We began with a 116-residue nanobody directed against the alpha subunit of DNA-directed RNA polymerase from Pirellulales, possibly a single domain of that protein. All structures and shifts in binding here were predicted by computation, and none was confirmed by measurement.

Target: MSRIPLNQVELANQGMKDRLEMSTAEIGLAVRTTNCLEERGIFTVNDLLHCTREDLLSISNFGEKTLEEVYKSLEKIGFCRPVRPGRPR

Starting nanobody: EVQLVESGGGLVQAGGSLRLSCAASGSISSLNRMGWYRQAPGKQRVVVASISTEGFIYYSNSVKGRFTISRDNAKNTVYLQMNSLKPEDTAVYYCWLLDPGLRQYWGQGTQVTVSS

Predicted starting complex, target first:
């Protein structure tokens, strides 16, 4: 009898969907950071992943330290930060 | 440029229901978030609900369980079903769209009045 887990792809997709639906408050961001994001219409992890670095830095009271906080929180739940700022080529 | 046209507001008795619609036209990104904000007299405009093109939904705590947001991506139209309405839901309801680059667009607003 073969026991191929027929739902392994579905479980991976559900885990990803669950993380994308997490609110910015649920991923460990400071209250101040979450408030900045929500005032700009950024409510979920999915919303964050659609923002560029420049988008986020355009937010009032949102500087490089706040951006680092956001990226570290996303990395903890499995989302890599953008590769740049290395040396430009 | 994006234009937003709301419809469906009006006067309703407490406990009643209304359904708002908002159609977006113009240069609309295939990836966006649409939703509703409201502003009561003398108050700040606050979020009610929003939904992304991928179907990720946000509700403010004050409407969760009573309001339902949905969208039709082919028509670029967002809907807000408002059930169990209360006098404190009285406000101008604004359709809202967030584009990539955090560009926001607003409709003219539609009045919702809930009488006791």
């Amino acid at each position: 009898m073969s026991r191929i887990p027929l739902n392994q792809v579905e479980l991976a997709n559900q885990g990803m969907k669950d993380r994308l639906e997490m609110s910015t408050a649920e991923i460990g961001l400071a209250v101040r950071t979450t408030n900045c994001l929500e005032e700009r219409g950024i409510f979920t992890v999915n919303d964050l992943l659609h923002c560029t670095r420049e988008d986020l830095l355009s937010i009032s009271n949102f500087g490089e330290k706040t951006l680092e906080e956001v990226y570290k929180s996303l990395e903890k739940i499995g989302f890599c930060r953008p590769v740049r700022p290395g040396r430009p080529r | 440029e994006v234009q937003l046209v709301e419809s469906g507001g009006g006067l309703v008795q407490a406990g009643g229901s209304l359904r708002l619609s908002c159609a977006a036209s113009g240069s609309i990104s295939s990836l966006n978030r649409m939703g509703w904000y409201r502003q009561a007299p003398g108050k700040q405009r606050v979020v009610v609900a929003s939904i992304s093109t991928e179907g990720f939904i946000y509700y403010s705590n004050s409407v969760k369980g009573r309001f339902t947001i949905s969208r039709d991506n082919a028509k670029n139209t967002v809907y807000l079903q408002m059930n169990s309405l209360k006098p404190e839901d009285t406000a101008v309801y604004y359709c809202w769209l967030l584009d990539p680059g955090l560009r926001q667009y607003w409709g003219q607003g539609t009045q919702v009045t809930v009488s006791s």

Numbering runs sequentially along each chain, without an antibody scheme. The nanobody sat over the target's G41–T44 loop and neighbouring helices. In CDR1, R33 formed a salt bridge with target D47, and L31 rested on target H50. Binder R33, framework V47 and CDR2's Y58 gathered around target F43. Also in CDR2, E54 hydrogen-bonded to target N46 and H50, while F56 lay against target L20, E21 and N46. In CDR3, W96 and L98 covered target G41, and L102 reached target R40, I42, D55 and I59.

Every change was made to the binder, and each mutant was compared with the best design so far, the reference.

## Mutant 1

W96->H/Q104->T gave essentially no change in predicted affinity. The smaller H96 only grazed target R40 and G41, and CDR3 position 104 stayed peripheral. Tryptophan's contact seemed dispensable in this setting, but the starting design remained the reference.

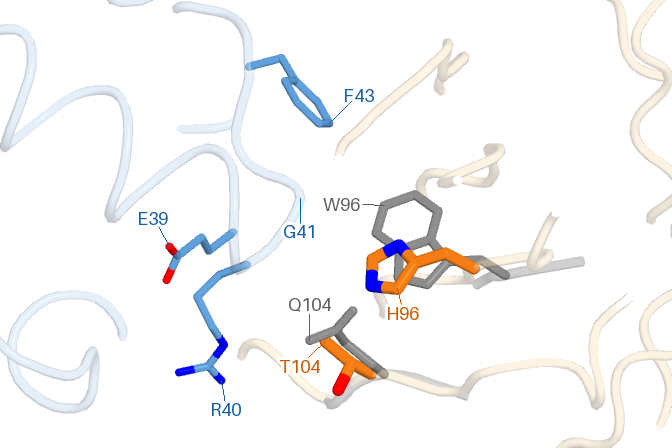
W96->H/Q104->T near target E39, R40, G41 and F43, with old side chains gray, new ones orange and target residues blue. Here and below, any dashes link polar atoms that lie close in one sampled model; the text goes by what most predictions agree on, which may be fewer bonds.

## Mutant 2

The G101->P mutant was predicted to engage the target far less strongly than the reference. G101 had only brushed target D55, yet no reliable pose emerged. Proline may have denied CDR3 a backbone shape that glycine allowed.

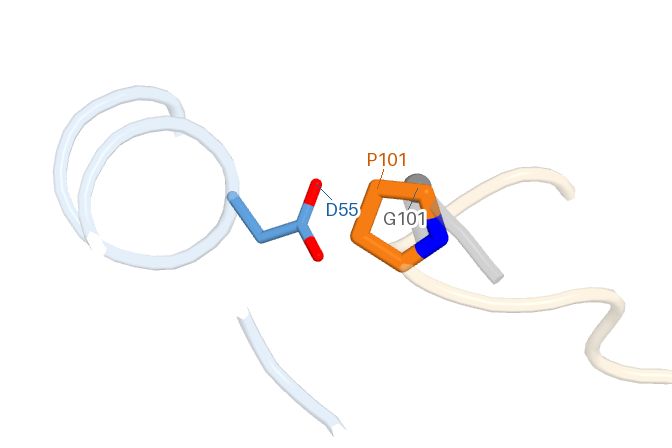
G101->P, laid onto the earlier pose, near target D55.

## Mutant 3

For Y58->I/L102->K, the result was a large loss in predicted binding, with no dependable placement. The pair removed an aromatic ring from target F43 and put a charge where leucine had nestled against target I42 and I59, near R40 and D55. Either could have been responsible.

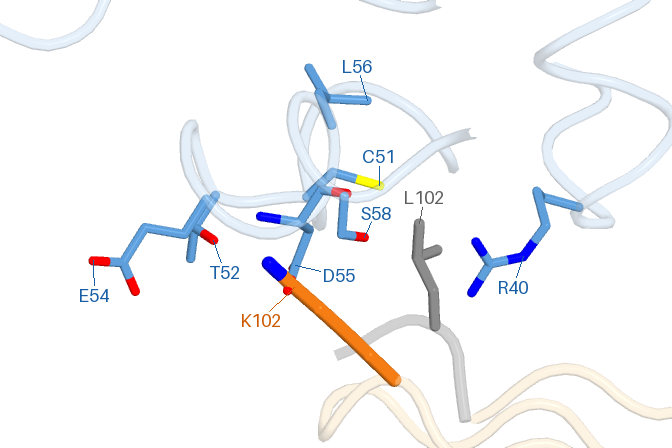
L102->K, laid onto the earlier pose, near target R40, D55 and L56.

## Mutant 4

S52->A/W96->M made the binder stickier in the model. CDR2's S52 had skimmed target N46, whereas alanine made no lasting contact, and M96 sat more loosely on target G41 than tryptophan had. Elsewhere, binder R33 gained a hydrogen bond to target T44 and Q104 one to the target R40 backbone, though L102 no longer packed against R40. The benefit may therefore have been indirect. This pair entered the reference.

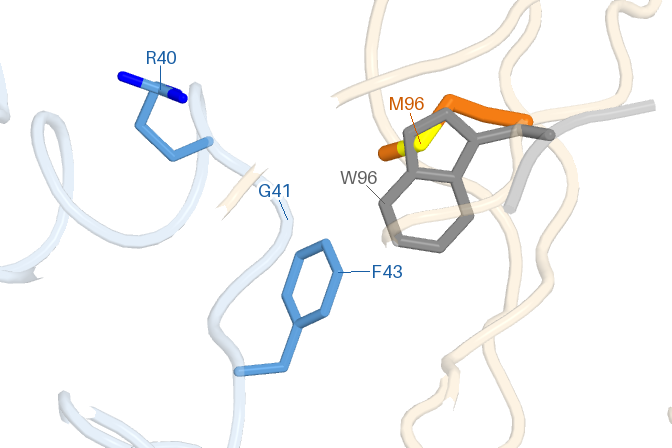
W96->M beside target R40, G41 and F43.

## Mutant 5

L31->G/Y58->Q brought a steep drop in computed affinity and left the pose uncertain. L31 had by then been marginal at target H50, while Y58 leaned on target F43. Losing that ring, loosening CDR1 with glycine, or both might explain it.

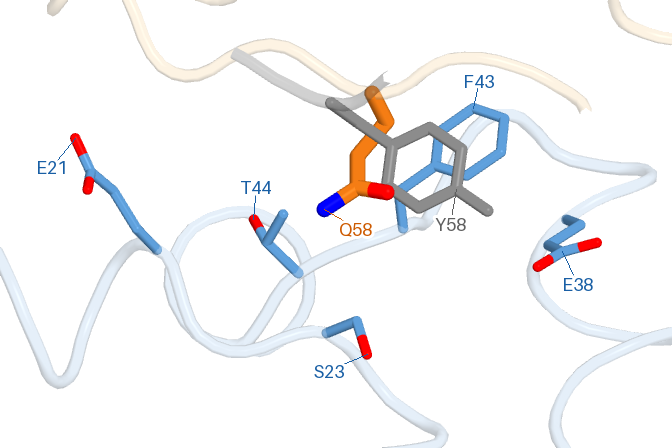
Y58->Q near target S23, E38, F43 and T44.

## Mutant 6

The L98->I mutant was expected to bind much more weakly than the reference, and could not be placed with confidence. Leucine had rested on target R40 and G41. Isoleucine is just as greasy but branches closer to the backbone, which perhaps fitted this part of CDR3 poorly.

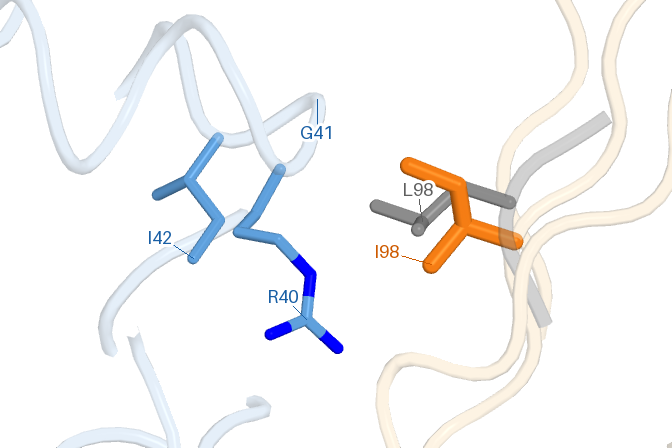
L98->I beside target R40, G41 and I42.

## Mutant 7

With G101->S/Q104->R, modelled binding fell far below the reference, and no convincing complex formed. Q104 had hydrogen-bonded to the backbone of target E39 and R40. Arginine there might have been repelled by R40, or serine might have restricted the glycine position, as suspected for proline.

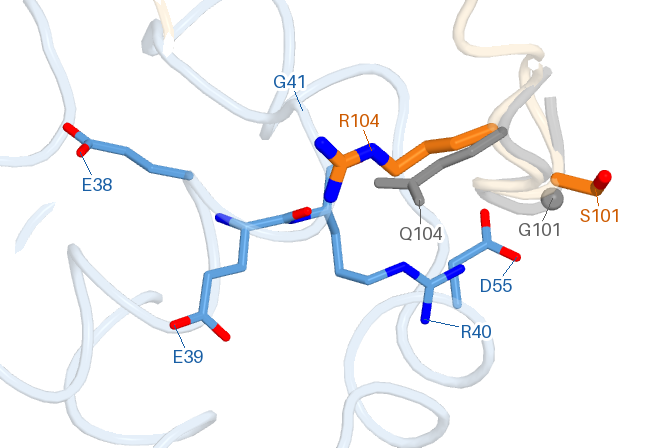
G101->S/Q104->R, laid onto the earlier pose, near target E39, R40 and D55.

## Mutant 8

L98->R rendered the binder stickier by prediction. Where leucine had only packed, arginine kept the contact with target G41, hydrogen-bonded to its backbone and formed a salt bridge with target D47. A long, unbranched stem with a positive tip apparently suited a site offering both a carbonyl and an acid. Binder Y37 and Y58 also gained hydrogen bonds to target E38, while Q104 lost its bond to target R40. R98 was carried forward.

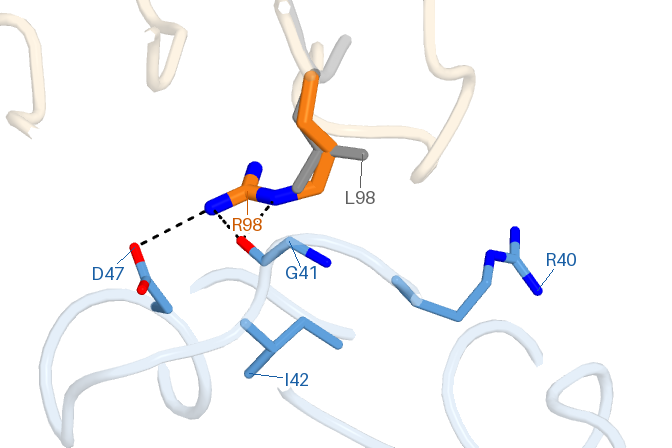
L98->R among target R40, G41, I42 and D47.

## Mutant 9

F56->Y/M96->W produced a large gain in predicted affinity. Y56 kept phenylalanine's contacts with target L20, E21 and N46 and extended to K17, while the neighbouring binder I57 gained a backbone hydrogen bond to target E21. A ring with a polar tip plausibly suited this partly charged helix. The restored W96 lay against target G41 and F43, which methionine had only grazed.

Binder Y37 gave up its contacts with target E38 and F43, and L102 lost its backbone bond to target R40. Neither change was tested alone, so the credit belonged to the pair, which joined the reference.

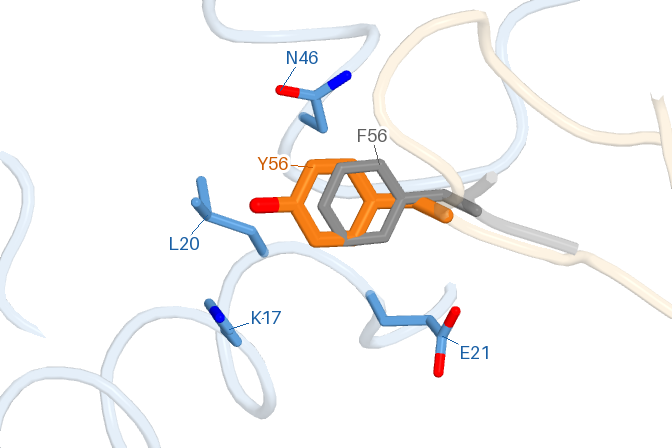
F56->Y against target K17, L20, E21 and N46.

## Mutant 10

The Y58->W/W96->Y mutant was predicted to hold the target far less strongly than the reference. W58 kept target F43 but lost S23, and Y96 gained a bond to the target G41 backbone but left F43. Binder Y56 also slipped off target K17, and the I57 bond to target E21 disappeared. Being aromatic was evidently not enough.

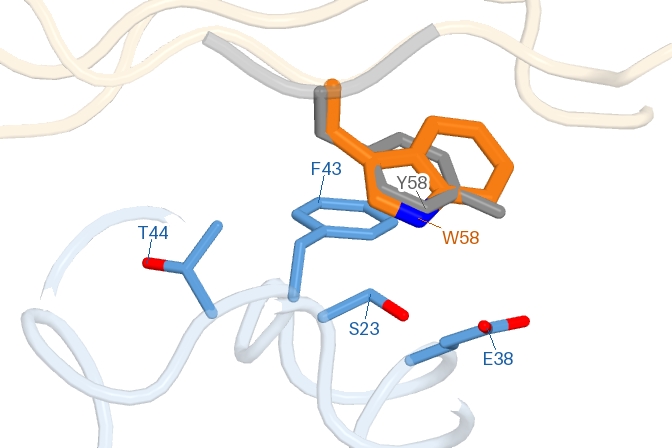
Y58->W near target S23, E38, F43 and T44.

## Mutant 11

For R33->H, the computed result was a severe loss of binding, without a trustworthy pose. Arginine had packed against target F43, hydrogen-bonded to T44 and paired with D47. Histidine, shorter and mostly neutral, probably could not do those jobs together.

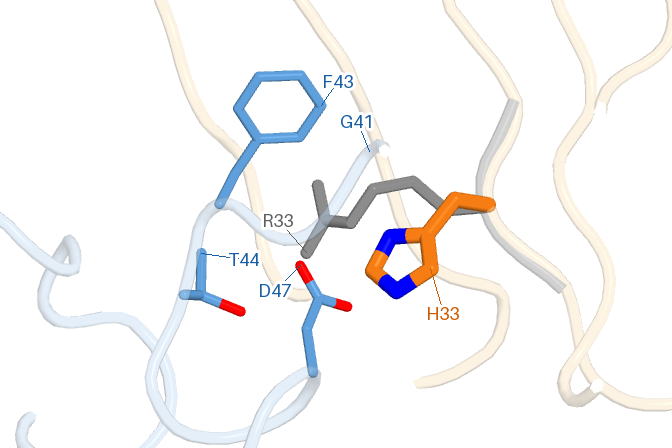
R33->H, laid onto the earlier pose, near target F43, T44 and D47.

## Mutant 12

E54->L/Y58->Q left the binder much less sticky in the model. Leucine could not reproduce glutamate's hydrogen bonds to target N46 and H50, and Q58 retained target F43 but not S23. Binder L102 picked up target I59, but the Y56 contact with target K17 and the I57 bond to target E21 were lost, suggesting a loosened CDR2.

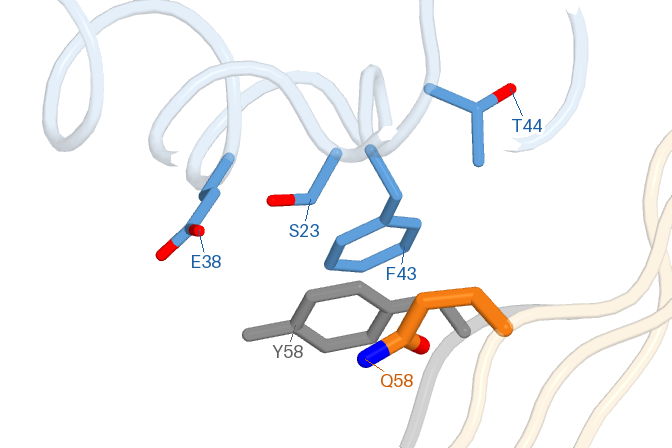
Y58->Q beside target S23, E38, F43 and T44.

## Mutant 13

Y56->V/R98->Q caused a large fall in predicted affinity. Valine touched target E21, T44 and N46 but no longer K17 or L20. Glutamine bonded to the target R40 backbone instead of G41 and, being neutral, lost the D47 salt bridge. Binder R33 traded target F43 and T44 for the G41 backbone, and I57 lost its bond to target E21. Lost reach and lost charge may both have contributed.

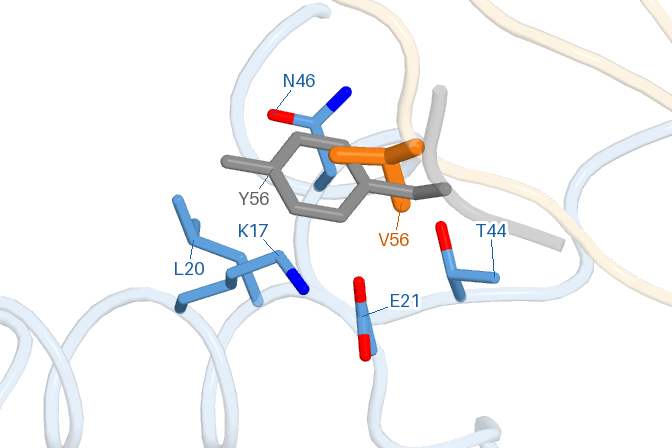
Y56->V near target K17, L20, E21, T44 and N46.

## Mutant 14

The S50->I/Y56->W mutant was computed to engage far more weakly than the reference, and its position was unresolved. CDR2's small S50 had sat against target F43, and Y56 against the helix bearing target L20 and E21. Both replacements were bulkier, so crowding at either site was plausible.

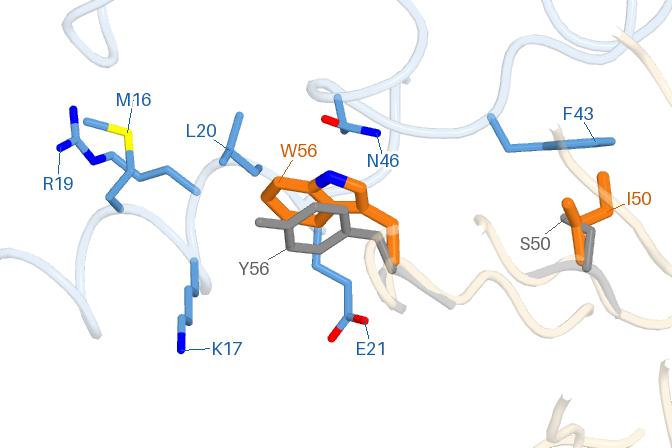
S50->I/Y56->W, laid onto the earlier pose, near target K17, L20, E21 and F43.

## Mutant 15

With S50->A/E54->A, the outcome was a heavy loss in predicted binding. A50 still met target F43, but A54 let go of target N46 and H50, and binder I57 lost its bond to target E21. New contacts from binder Y37 and Y58 did not compensate. The missing glutamate seemed the likelier cause, though it was not isolated.

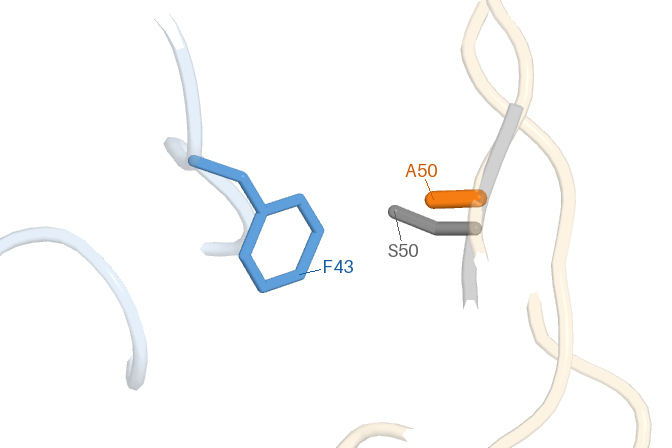
S50->A beside target F43.

## Mutant 16

Y56->K made the binder far less sticky by prediction, and no credible pose was found. Lysine might in principle have paired with target E21, but it lacked the flat ring that had spread over target L20 and its neighbours, and it may have been repelled by target K17.

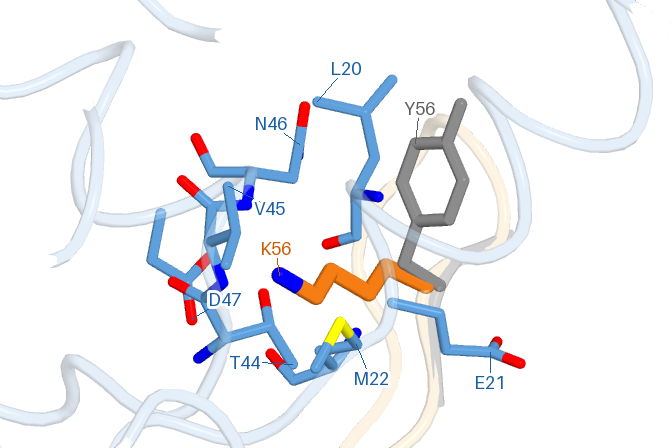
Y56->K, laid onto the earlier pose, near target L20, E21 and N46.

## Mutant 17

R33->I/I57->K showed a large loss in modelled affinity. The binder adopted a different pose, with I33 on target L49 and H50, and the K57 backbone bonded to target C80 in place of the earlier link to E21. Removing the arginine may have released the original arrangement, although the lysine's share was unknown.

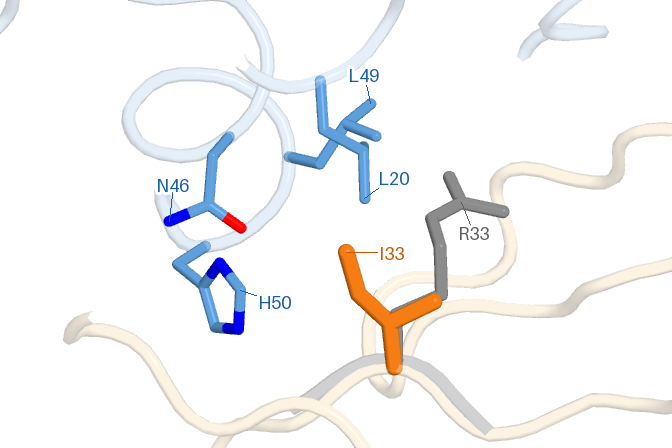
R33->I near target L20, N46, L49 and H50, with the old binder laid onto the new pose.

## Mutant 18

The Y56->R/Q104->L mutant was predicted to bind far less strongly than the reference, with no settled placement. Arginine replaced the ring on the target's K17–E21 stretch with a positive charge, as lysine had. Leucine could not supply glutamine's hydrogen bond to the target E39 backbone. Either loss might have mattered.

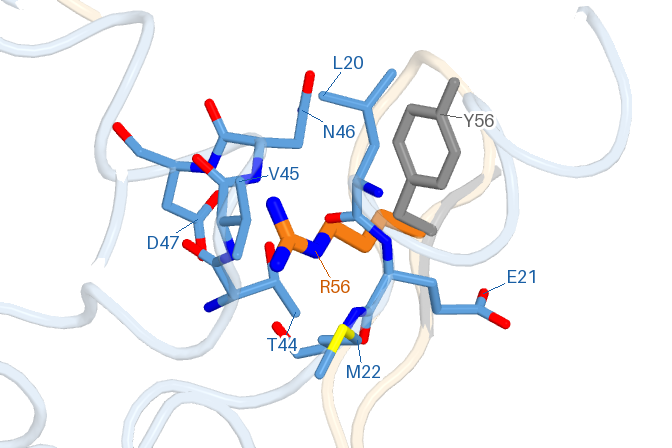
Y56->R, laid onto the earlier pose, near target L20, E21 and N46.

## The overall best design

Mutant 9 finished best, with a confidently modelled interface and far stronger predicted binding than the start. It carried S52->A/F56->Y/L98->R, with position 96 back at its original tryptophan.

Final nanobody: EVQLVESGGGLVQAGGSLRLSCAASGSISSLNRMGWYRQAPGKQRVVVASIATEGYIYYSNSVKGRFTISRDNAKNTVYLQMNSLKPEDTAVYYCWLRDPGLRQYWGQGTQVTVSS

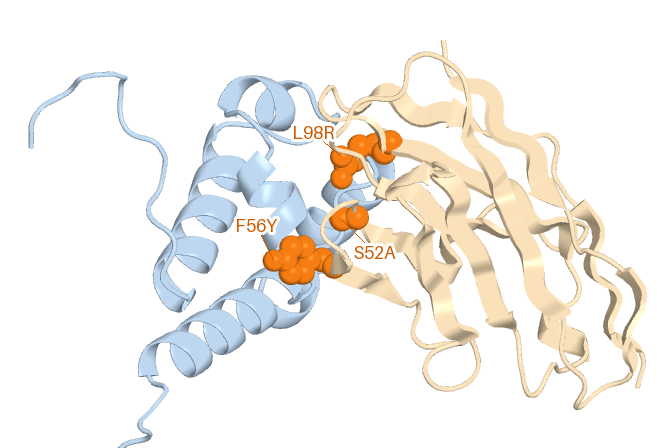
The final complex, with target pale blue, binder pale orange and side chains differing from the start as orange spheres.

## What this target wants

The predictions favored arginines at binder positions 33 and 98, both pairing with target D47 and hydrogen-bonding to the adjacent loop. These positions had the clearest support, since each was changed alone. Around target F43, the preferred arrangement was binder V47, a small residue at 50, tyrosine at 58 and tryptophan at 96, although 96 tolerated smaller residues in earlier designs.

On the target's K17–E21 stretch, the models favored an aromatic of moderate size at binder 56, with tyrosine in the best design. The neighbouring I57 backbone bond to target E21 vanished in several weaker mutants. Binder E54 supplied a hydrogen-bond acceptor for target N46 and H50, while CDR3 did best with G101, hydrophobic L102 against target I42, and Q104 bonding to the target E39 backbone.

The predictions argued against histidine at binder 33, isoleucine at 98, proline at 101 and lysine at 56. More tentatively, because the changes came in pairs, they also disfavored replacing E54 or Y58, adding bulk at 50 or 56, and putting positive charge at 102 or 104.